What a BolA-Family Regulator Asks of a Nanobody

What stands out most on this binding site? A tryptophan does: a large aromatic side chain on a helix of the target, a bacterial BolA family transcriptional regulator. Near it lie a hydrophobic strand, an arginine and a short acidic stretch, so the site offers greasy, positive and negative surfaces close together. The binder is a nanobody, a single antibody domain that reaches its target mainly through three loops, CDR1, CDR2 and CDR3.

What are the two chains? Numbering is sequential along each one.

Target sequence: MMEPAAVQALIQAKIPDSLAIVADEAGDKEHFSADVISPSFEGLSRIQQHQLVYKALDGLVGGAIHALALRTWTPSRWASRA

Starting nanobody: QVQLVESGGGLVQAGGSLRLSCAASGATFSSLIMTWFRQAPGKEREFVAAVNEDGTATTYLPSVKGRFTISRDNAKNTVYLQMSSLKPEDTAVYYCGGLKPNYKSLRDLKEYWGQGTQVTVSS

Here is the predicted structure of the unmutated complex.
């Protein structure tokens, strides 16, 4: 089982120039929600942005990370979020 | 509950350097993600930089990457923005921000803002 902070640290380590905010809303250390902010998402589709995060997690989604509800942000979209 | 106070703004010539500081009080500083935003007259607020809770991850607006460095000193409850190679387009009010995540619910993220400090870069 993983702590939200460990998931957060792994994303940030594997995607340089990123921030991740991860929550375990179910409290089970298996189903996580995440906001990930990075300029590496510029010019990418939402699907491509999610693929970068899944690659950073290197197959842990579906294993130690049973499920991940993911939102990806460029810095400009993060600045104008409501 | 959390108060943020910026300082260090001023007038500087293009190519110059300036260091902004933001002192935090009220809440545990080490639990906050710290940010800098800026806003020039007639423009939308713009993200500049962020640093995570322990200083191990940063992200930057692409146009400032390599020129600006965000850092934090958790012992002093202070976040910094070291600005170098300043350009007239960096002229703006710079705001310090703090984000307090809730690791049980992303929608309970709390945001805190300072009142801003003016940076003016002359040619």
């Amino acid at each position: 089982m993983m702590e939200p902070a460990a998931v957060q640290a792994l994303i940030q380590a594997k995607i340089p120039d990123s921030l991740a905010i991860v929550a375990d809303e179910a409290g089970d250390k298996e189903h996580f929600s995440a906001d990930v902010i990075s300029p590496s998402f510029e010019g990418l589709s939402r699907i491509q942005q999610h693929q970068l995060v899944y690659k950073a997690l290197d197959g842990l989604v579906g294993g130690a990370i049973h499920a991940l509800a993911l939102r990806t942000w460029t810095p400009s979209r993060w600045a104008s979020r409501a | 509950q959390v108060q943020l106070v910026e300082s260090g703004g001023g007038l500087v010539q293009a190519g110059g350097s300036l260091r902004l500081s933001c002192a935090a009080s009220g809440a545990t500083f080490s639990s906050l993600i710290m940010t800098w935003f800026r806003q020039a007259p007639g423009k939308e607020r713009e993200f500049v930089a962020a640093v995570n809770e322990d200083g191990t991850a940063t992200t930057y607006l692409p146009s400032v990457k390599g020129r600006f460095t965000i850092s934090r000193d958790n012992a002093k409850n202070t976040v910094y923005l070291q600005m170098s190679s300043l350009k007239p387009e960096d002229t703006a009010v710079y705001y310090c921000g703090g984000l307090k995540p809730n690791y049980k619910s992303l929608r309970d993220l709390k945001e805190y803002w300072g009142q801003g400090t003016q940076v003016t870069v002359s040619s």

Where do they meet? The tryptophan is target Trp78, and binder Leu99 and Leu109, both in CDR3, pack against it. Binder Leu106 covers target Ile21, Ala23, Ser33 and Ala34, while binder Glu111 forms a salt bridge with target Arg81. In CDR2, binder Glu53 hydrogen-bonds to target Gln8, and binder Thr59 to target Asp17. Binder Lys65, in the framework, pairs its charge with Asp17 too.

How far can the answers below be trusted? Both the structures and the outcomes are computed, and no experiment has yet tested any of these effects. Each step changes the working design, meaning the best one so far, and is compared with it.

1. What happens when CDR2 residue Asn52 becomes glutamine, N52Q? The variant is predicted to bind far more weakly, so the working design keeps Asn52. Asparagine only grazes target Gln12 and Leu19, whereas Gln52 packs on target Gln8 and hydrogen-bonds to it. Elsewhere, Thr58 loses a backbone-to-backbone hydrogen bond with target Ser18, and Thr59 and Tyr60 each lose one to target Asp17. The longer side chain may gain its new partner at the expense of that neighboring network.

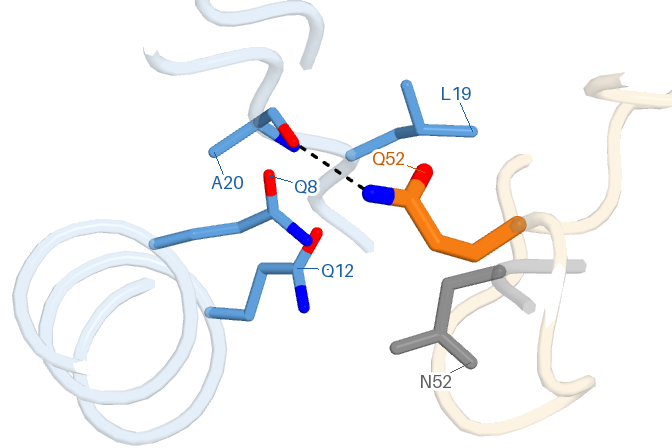
Close-up of N52Q, with the old side chain in gray, the new one in orange and target residues Gln8, Gln12, Leu19 and Ala20 in blue. In every panel, a dashed line is a polar contact in that particular model; the text goes by what most predictions agree on, which may be fewer bonds.

2. Can two polar CDR3 positions be trimmed or reshaped together, as in S105T + R107S? This pair is predicted to bind far more weakly, and neither mutation is carried forward. Ser105 lightly touches target Ala23 and Glu25, and Thr105 holds no lasting contact. Residue 107 has none before or after, although the change does remove a positive charge. The contacts are too sparse to explain so large a drop, and the two mutations cannot be told apart.

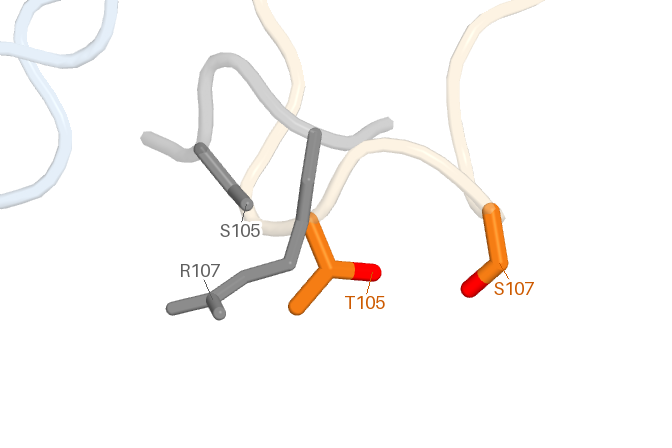
Close-up of S105T + R107S, with the old binder laid onto the new pose and no target residue near enough to be drawn.

3. Does CDR3 residue Asn102 need its side chain, or will alanine do, as in N102A? The variant is predicted to bind far more weakly, and Asn102 stays. Asparagine brushes target Ala23; alanine brushes Val22 and Ala23. Around it, Leu106 gains packing on target Asp35, and Leu109 moves its packing from Trp78 to Ile21. Thr58 also loses its backbone hydrogen bond with Ser18. Losing the polar amide may matter, but these small contact changes do not account for the size of the effect.

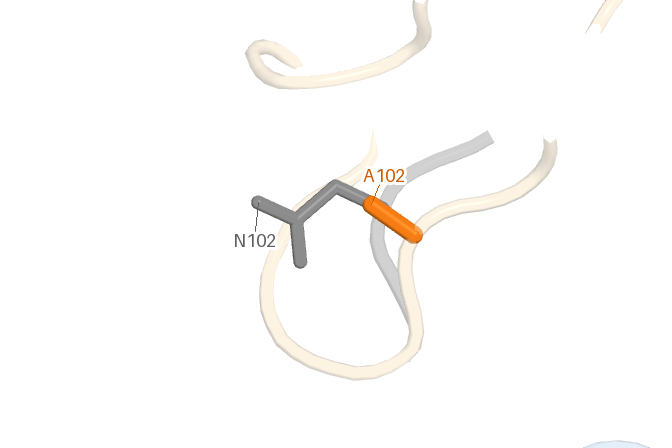
Close-up of N102A, with no target residue near enough to be drawn.

4. What if the aromatic ring of CDR3 residue Tyr103 is exchanged for a long positive side chain, Y103R? The variant is predicted to bind about as tightly as the working design, which therefore keeps Tyr103. Tyrosine's listed contact is a backbone-to-backbone hydrogen bond with target Asp24, and arginine preserves it. Arg103 adds packing on target Pro4 and Ala5, and its side chain hydrogen-bonds to Gln8 and to the backbone of Val22. These extra contacts bring no predicted gain, perhaps because holding a long, flexible side chain in place has a cost.

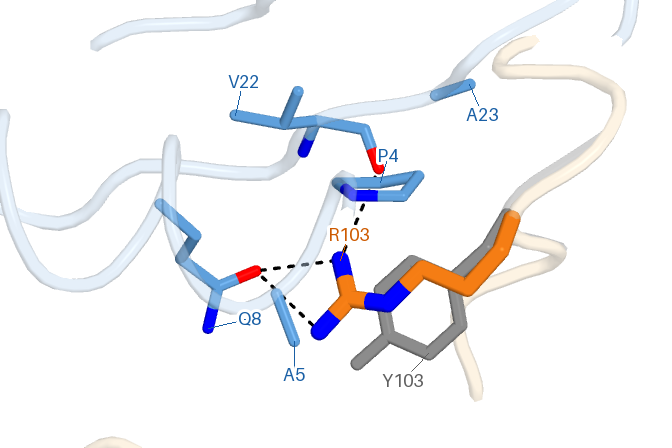
Close-up of Y103R with target residues Pro4, Ala5, Gln8, Val22 and Ala23.

5. How does CDR2 respond to a reversal of charge at Glu53, E53K? The variant is predicted to bind far more weakly, and Glu53 remains. Glutamate hydrogen-bonds to target Gln8. For Lys53 the model does not settle on a trustworthy arrangement, so no replacement contact can be read. The swap from negative to positive may be poorly tolerated here, but that is only an inference from the charge.

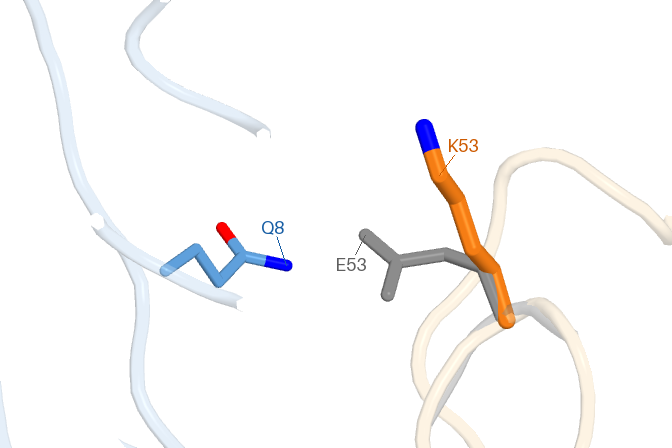
Close-up of E53K, with the variant laid onto the earlier design's pose, beside target residue Gln8.

6. Would a large aromatic at position 52 make better use of the surface, as in N52Y? It is predicted to bind more weakly, and the working design still carries Asn52. Tyr52 packs on target Gln8, Gln12, Leu19 and Ala20, and its side chain hydrogen-bonds to the backbone of Ala20. The whole pose shifts, however. Framework residues Glu44 and Arg45 gain contacts with target Ser76 and Ala79, while Ala57 loses its packing on Gln12, Thr58 its hydrogen bond with Ser18 and Thr59 one with Asp17. The bulk of tyrosine probably forces this rearrangement.

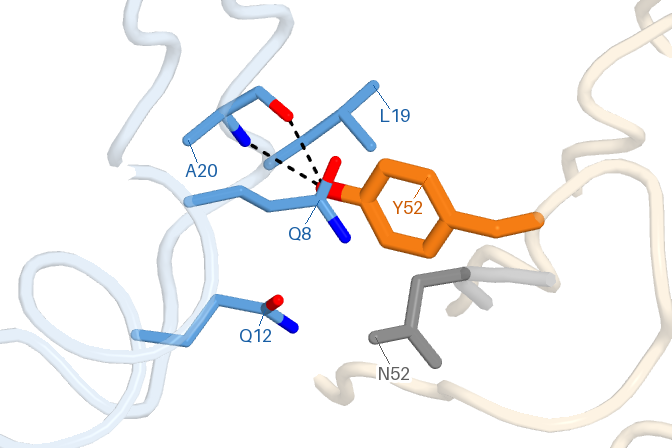
Close-up of N52Y with target residues Gln8, Gln12, Leu19 and Ala20.

7. What do a broader hydrophobic and a different positive residue do in CDR3, as in L99F + K104R? Together they are predicted to bind far more weakly, and both original residues stay. Leu99 packs on target Trp78, and Lys104 lightly touches Ala23, Asp24 and Glu25. The variant's arrangement is not modelled reliably, so its new contacts cannot be compared. Lysine to arginine keeps the charge and leucine to phenylalanine keeps the greasiness, so the chemistry alone does not say which mutation is responsible.

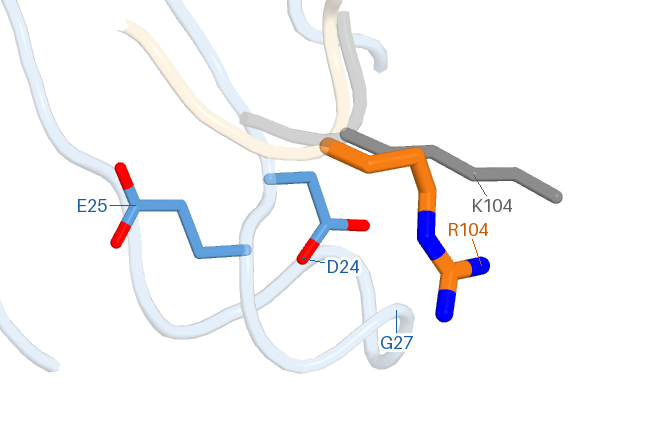
Close-up of K104R with target residues Asp24, Glu25 and Gly27.

8. How much do subtle changes matter when CDR2 and CDR3 are altered together, A57S + L106I? The pair is predicted to bind about as tightly as before, so the working design is unchanged. Ser57 still packs on target Gln12. Ile106 covers the same Ile21, Ala23, Ser33 and Ala34 as leucine, adds Asp35, and keeps its backbone hydrogen bond to Glu25. Tyr103 and Leu109 gain packing on Pro4 and Ile21, while Thr58, Thr59 and Lys65 each lose a contact with Ser18 or Asp17. Isoleucine is as greasy as leucine and similar in size, which may be why the central packing survives.

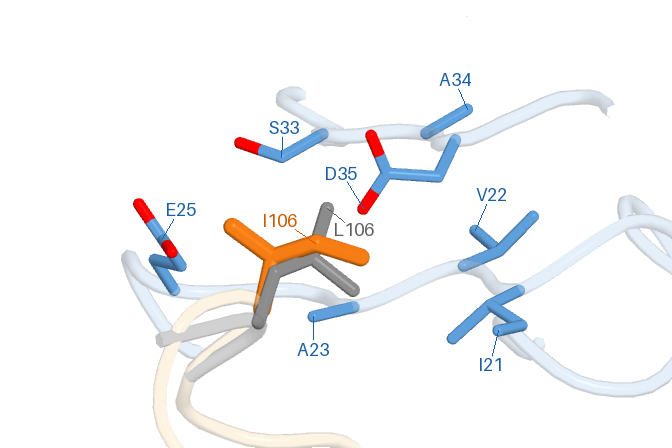
Close-up of L106I with target residues Ile21, Val22, Ala23, Glu25, Ser33, Ala34 and Asp35.

9. Could the same CDR3 position use a polar ring instead, L106H? The variant is predicted to bind far more weakly, and Leu106 is retained. Histidine hydrogen-bonds to target Ser33, Asp35 and Arg71, yet it no longer packs on Ile21 or Ala34 and loses the backbone hydrogen bond to Glu25. Leu109 also comes away from Trp78. Here the new polar contacts seem not to repay the lost hydrophobic packing.

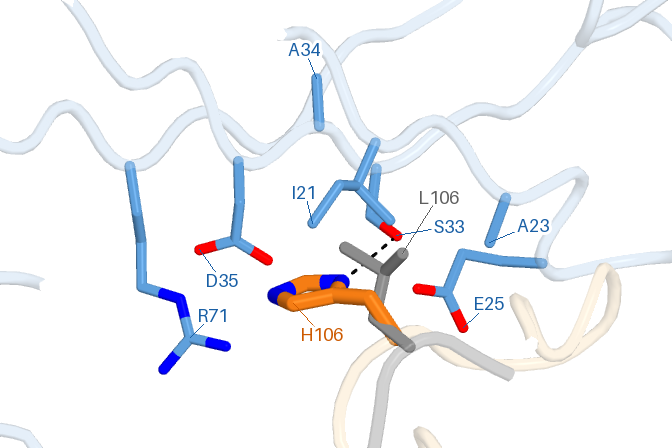
Close-up of L106H with target residues Ile21, Ala23, Glu25, Ser33, Ala34, Asp35 and Arg71.

10. What does a smaller polar residue do at CDR2 position 52, N52S? It is predicted to bind more tightly, and Ser52 enters the working design. Serine touches target Gln12 and Leu19 as lightly as asparagine did. In CDR3, Tyr103 gains packing on Pro4 and Ala5, and Leu109 on Ile21, while Pro101 loses its packing on Ile21 and Lys65 its packing on Asp17. A compact side chain may simply suit this spot, since its own contacts hardly change.

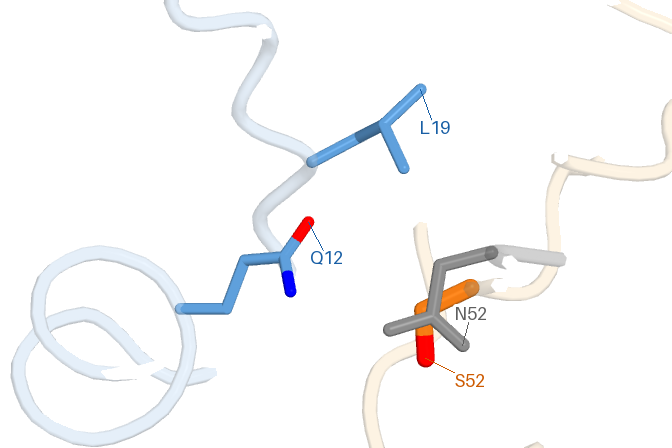
Close-up of N52S with target residues Gln12 and Leu19.

11. Can position 52 shrink further while the acid in CDR3 is shortened, S52G + E111D? This combination is predicted to bind far more weakly, so Ser52 and Glu111 both stay. Gly52 still grazes target Leu19 but no longer Gln12. Asp111 keeps the salt bridge with Arg81, and Leu99 packs on Trp78. Meanwhile Thr59 and Tyr60 each lose a hydrogen bond to Asp17. Glycine's lack of a side chain could loosen CDR2, but the two mutations are not separated here.

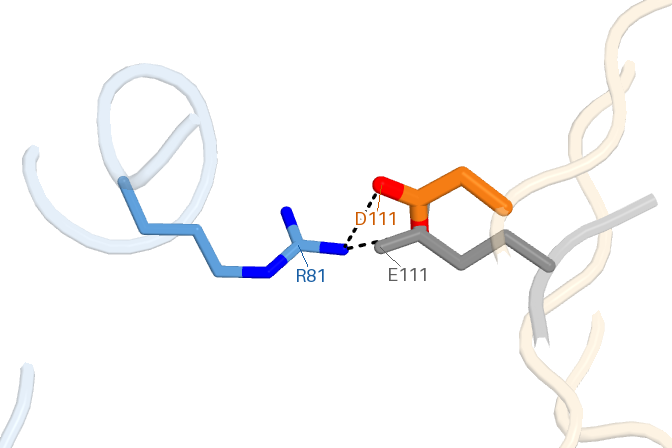
Close-up of E111D with target residue Arg81.

12. Would a negative charge at CDR3 position 99 exploit the target's arginine, as in L99E? The variant is predicted to bind far more weakly, and Leu99 is kept. In the current pose leucine only skims Ile21, Trp78 and Arg81. Glu99 packs on Trp78 and forms a salt bridge with Arg81, but Thr59 and Tyr60 each lose a hydrogen bond to Asp17. A charge placed beside greasy Ile21 and Trp78 may cost more than the salt bridge returns.

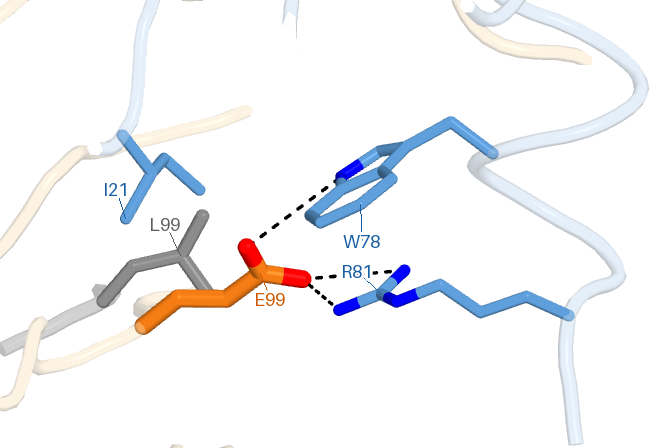
Close-up of L99E with target residues Ile21, Trp78 and Arg81.

13. Does a different small polar residue serve at CDR3 position 102, N102T? It is predicted to bind more weakly, and Asn102 remains. Asparagine lightly touches target Val22 and Ala23; threonine holds no lasting contact. In CDR1, Ile33 also stops packing on Ile21. Threonine, like alanine earlier, lacks asparagine's amide, which may be what this position uses, though the contacts do not prove it.

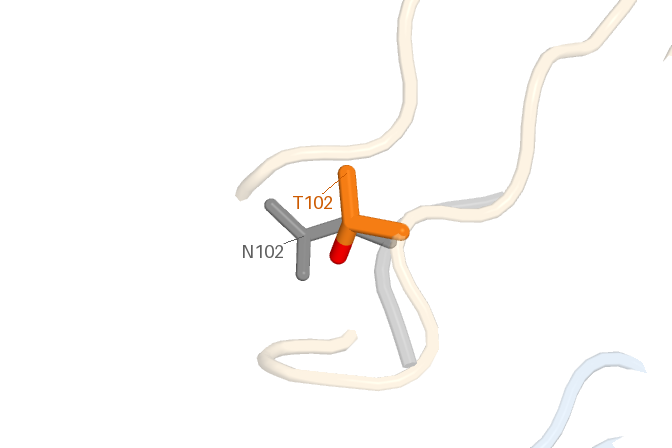
Close-up of N102T, with no target residue near enough to be drawn.

14. What if two bulky CDR3 residues both become asparagine, Y103N + L109N? The pair is predicted to bind more tightly, and both mutations join the working design. Asn103 keeps the backbone-to-backbone hydrogen bond with target Asp24 and the packing on Pro4, but gives up Ala5. Asn109 barely reaches Ile21 and leaves Trp78, while Leu99 now packs on Ile21. Binder Arg45 also comes near Arg81, a like charge. The contacts do not explain the gain, and it cannot be assigned to either mutation.

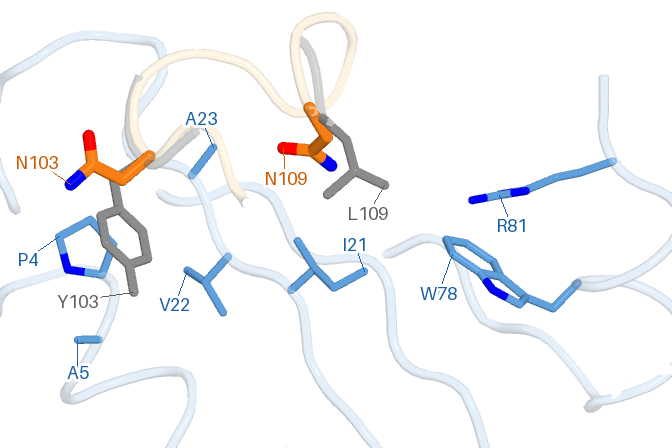
Close-up of Y103N + L109N with target residues Pro4, Ala5, Ile21, Val22, Ala23, Trp78 and Arg81.

15. With that background, how does phenylalanine alone behave at CDR3 position 99, L99F? It is predicted to bind more weakly, and Leu99 stays. Leucine packs on target Ile21; Phe99 packs on both Ile21 and Trp78. The additional aromatic contact does not help in the prediction, perhaps because the larger ring fits less comfortably.

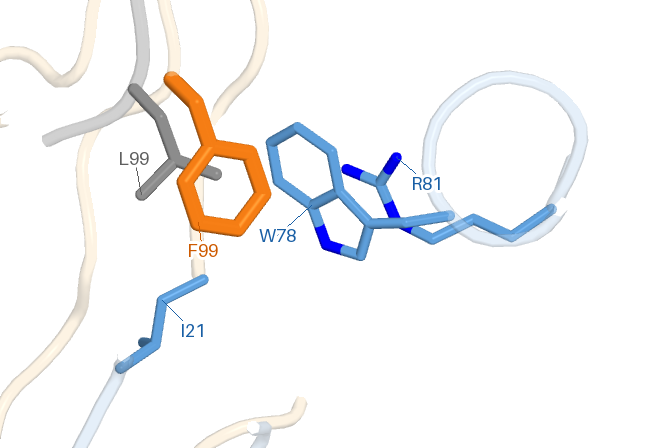
Close-up of L99F with target residues Ile21, Trp78 and Arg81.

16. Does CDR2 position 53 need its negative charge, or only its polarity, as E53Q asks? The variant is predicted to bind more tightly, and Gln53 enters the working design. Glutamine is close to glutamate in size but neutral, and it keeps the hydrogen bond to target Gln8. The one listed loss is Ile33's packing on Ile21. Since Gln8 is itself uncharged, a neutral partner may suit it better than an acid.

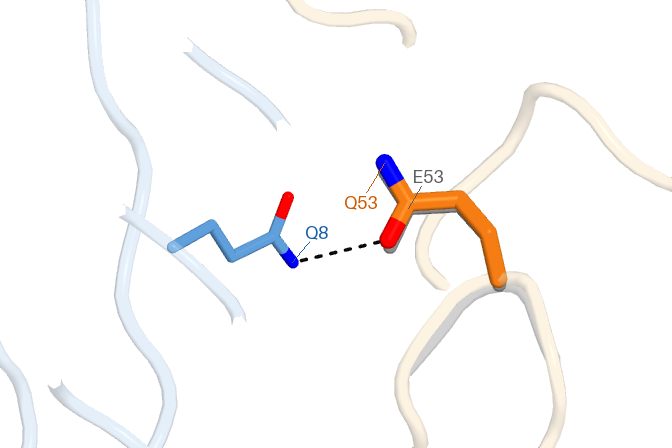
Close-up of E53Q with target residue Gln8.

17. What follows from a new hydrophobic and a new positive side chain in CDR3, P101V + K104R? The pair is predicted to bind about as tightly as the working design, so Pro101 and Lys104 remain. Val101 packs on target Ile21 as proline did. Arg104 packs on Gly27, and its side chain hydrogen-bonds to the backbone of Asp24; that of Asn103 does the same with Val22. Against this, Thr59 loses its packing on Asp17 and a hydrogen bond there, as does Tyr60. Gains near one acidic residue may be offset by losses at another.

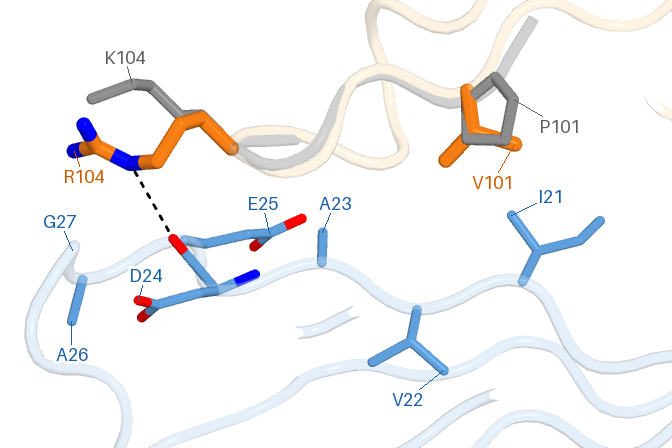
Close-up of K104R + P101V with target residues Ile21, Val22, Ala23, Asp24, Glu25, Ala26 and Gly27.

Which design is best overall? It is the one carrying N52S, Y103N + L109N and E53Q, and it is predicted to bind far more tightly than the starting nanobody.

Final nanobody: QVQLVESGGGLVQAGGSLRLSCAASGATFSSLIMTWFRQAPGKEREFVAAVSQDGTATTYLPSVKGRFTISRDNAKNTVYLQMSSLKPEDTAVYYCGGLKPNNKSLRDNKEYWGQGTQVTVSS

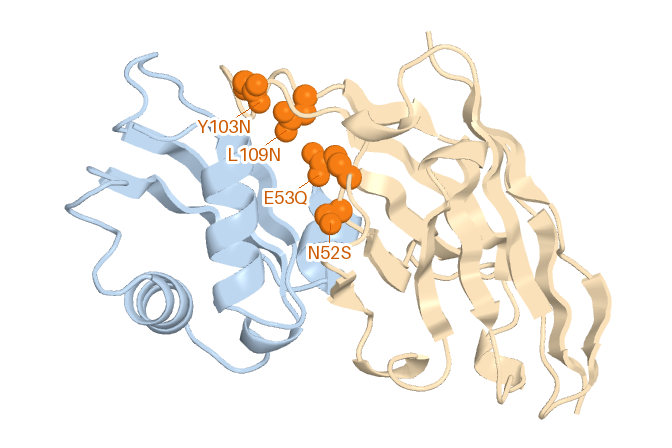
The whole final complex, with the target in pale blue, the binder in pale orange and the side chains that differ from the start as orange spheres.

What, then, does this target want from a binder? The predictions favor a hydrophobic core in CDR3. Position 106 needs a greasy, medium-sized side chain over Ile21, Ala23, Ser33 and Ala34: leucine serves, isoleucine holds level when paired with A57S, and histidine is costly. Position 99 favors leucine over both phenylalanine and glutamate, so neither more aromatic surface nor a new salt bridge is a sure improvement.

What suits CDR2? A small polar residue at 52, with serine ahead of asparagine and the larger glutamine and tyrosine both worse. Glycine also fares badly, but only alongside E111D. At 53, a neutral glutamine facing Gln8 is favored over glutamate, and lysine is best avoided. Thr59, Tyr60 and Lys65 anchor the binder to Asp17 in the final model. They were never mutated, so keeping them is a cautious choice rather than a tested rule.

What remains open? Asparagine at 102 outperforms alanine and threonine, though its contacts are faint. Asparagine at 103 and 109 is favored as a pair, with the credit unshared. Glu111 keeps its salt bridge to Arg81 in the final model, but its own worth is not isolated. The broadest caution is that an added contact is no guarantee of tighter predicted binding, especially when it disturbs the contacts around it.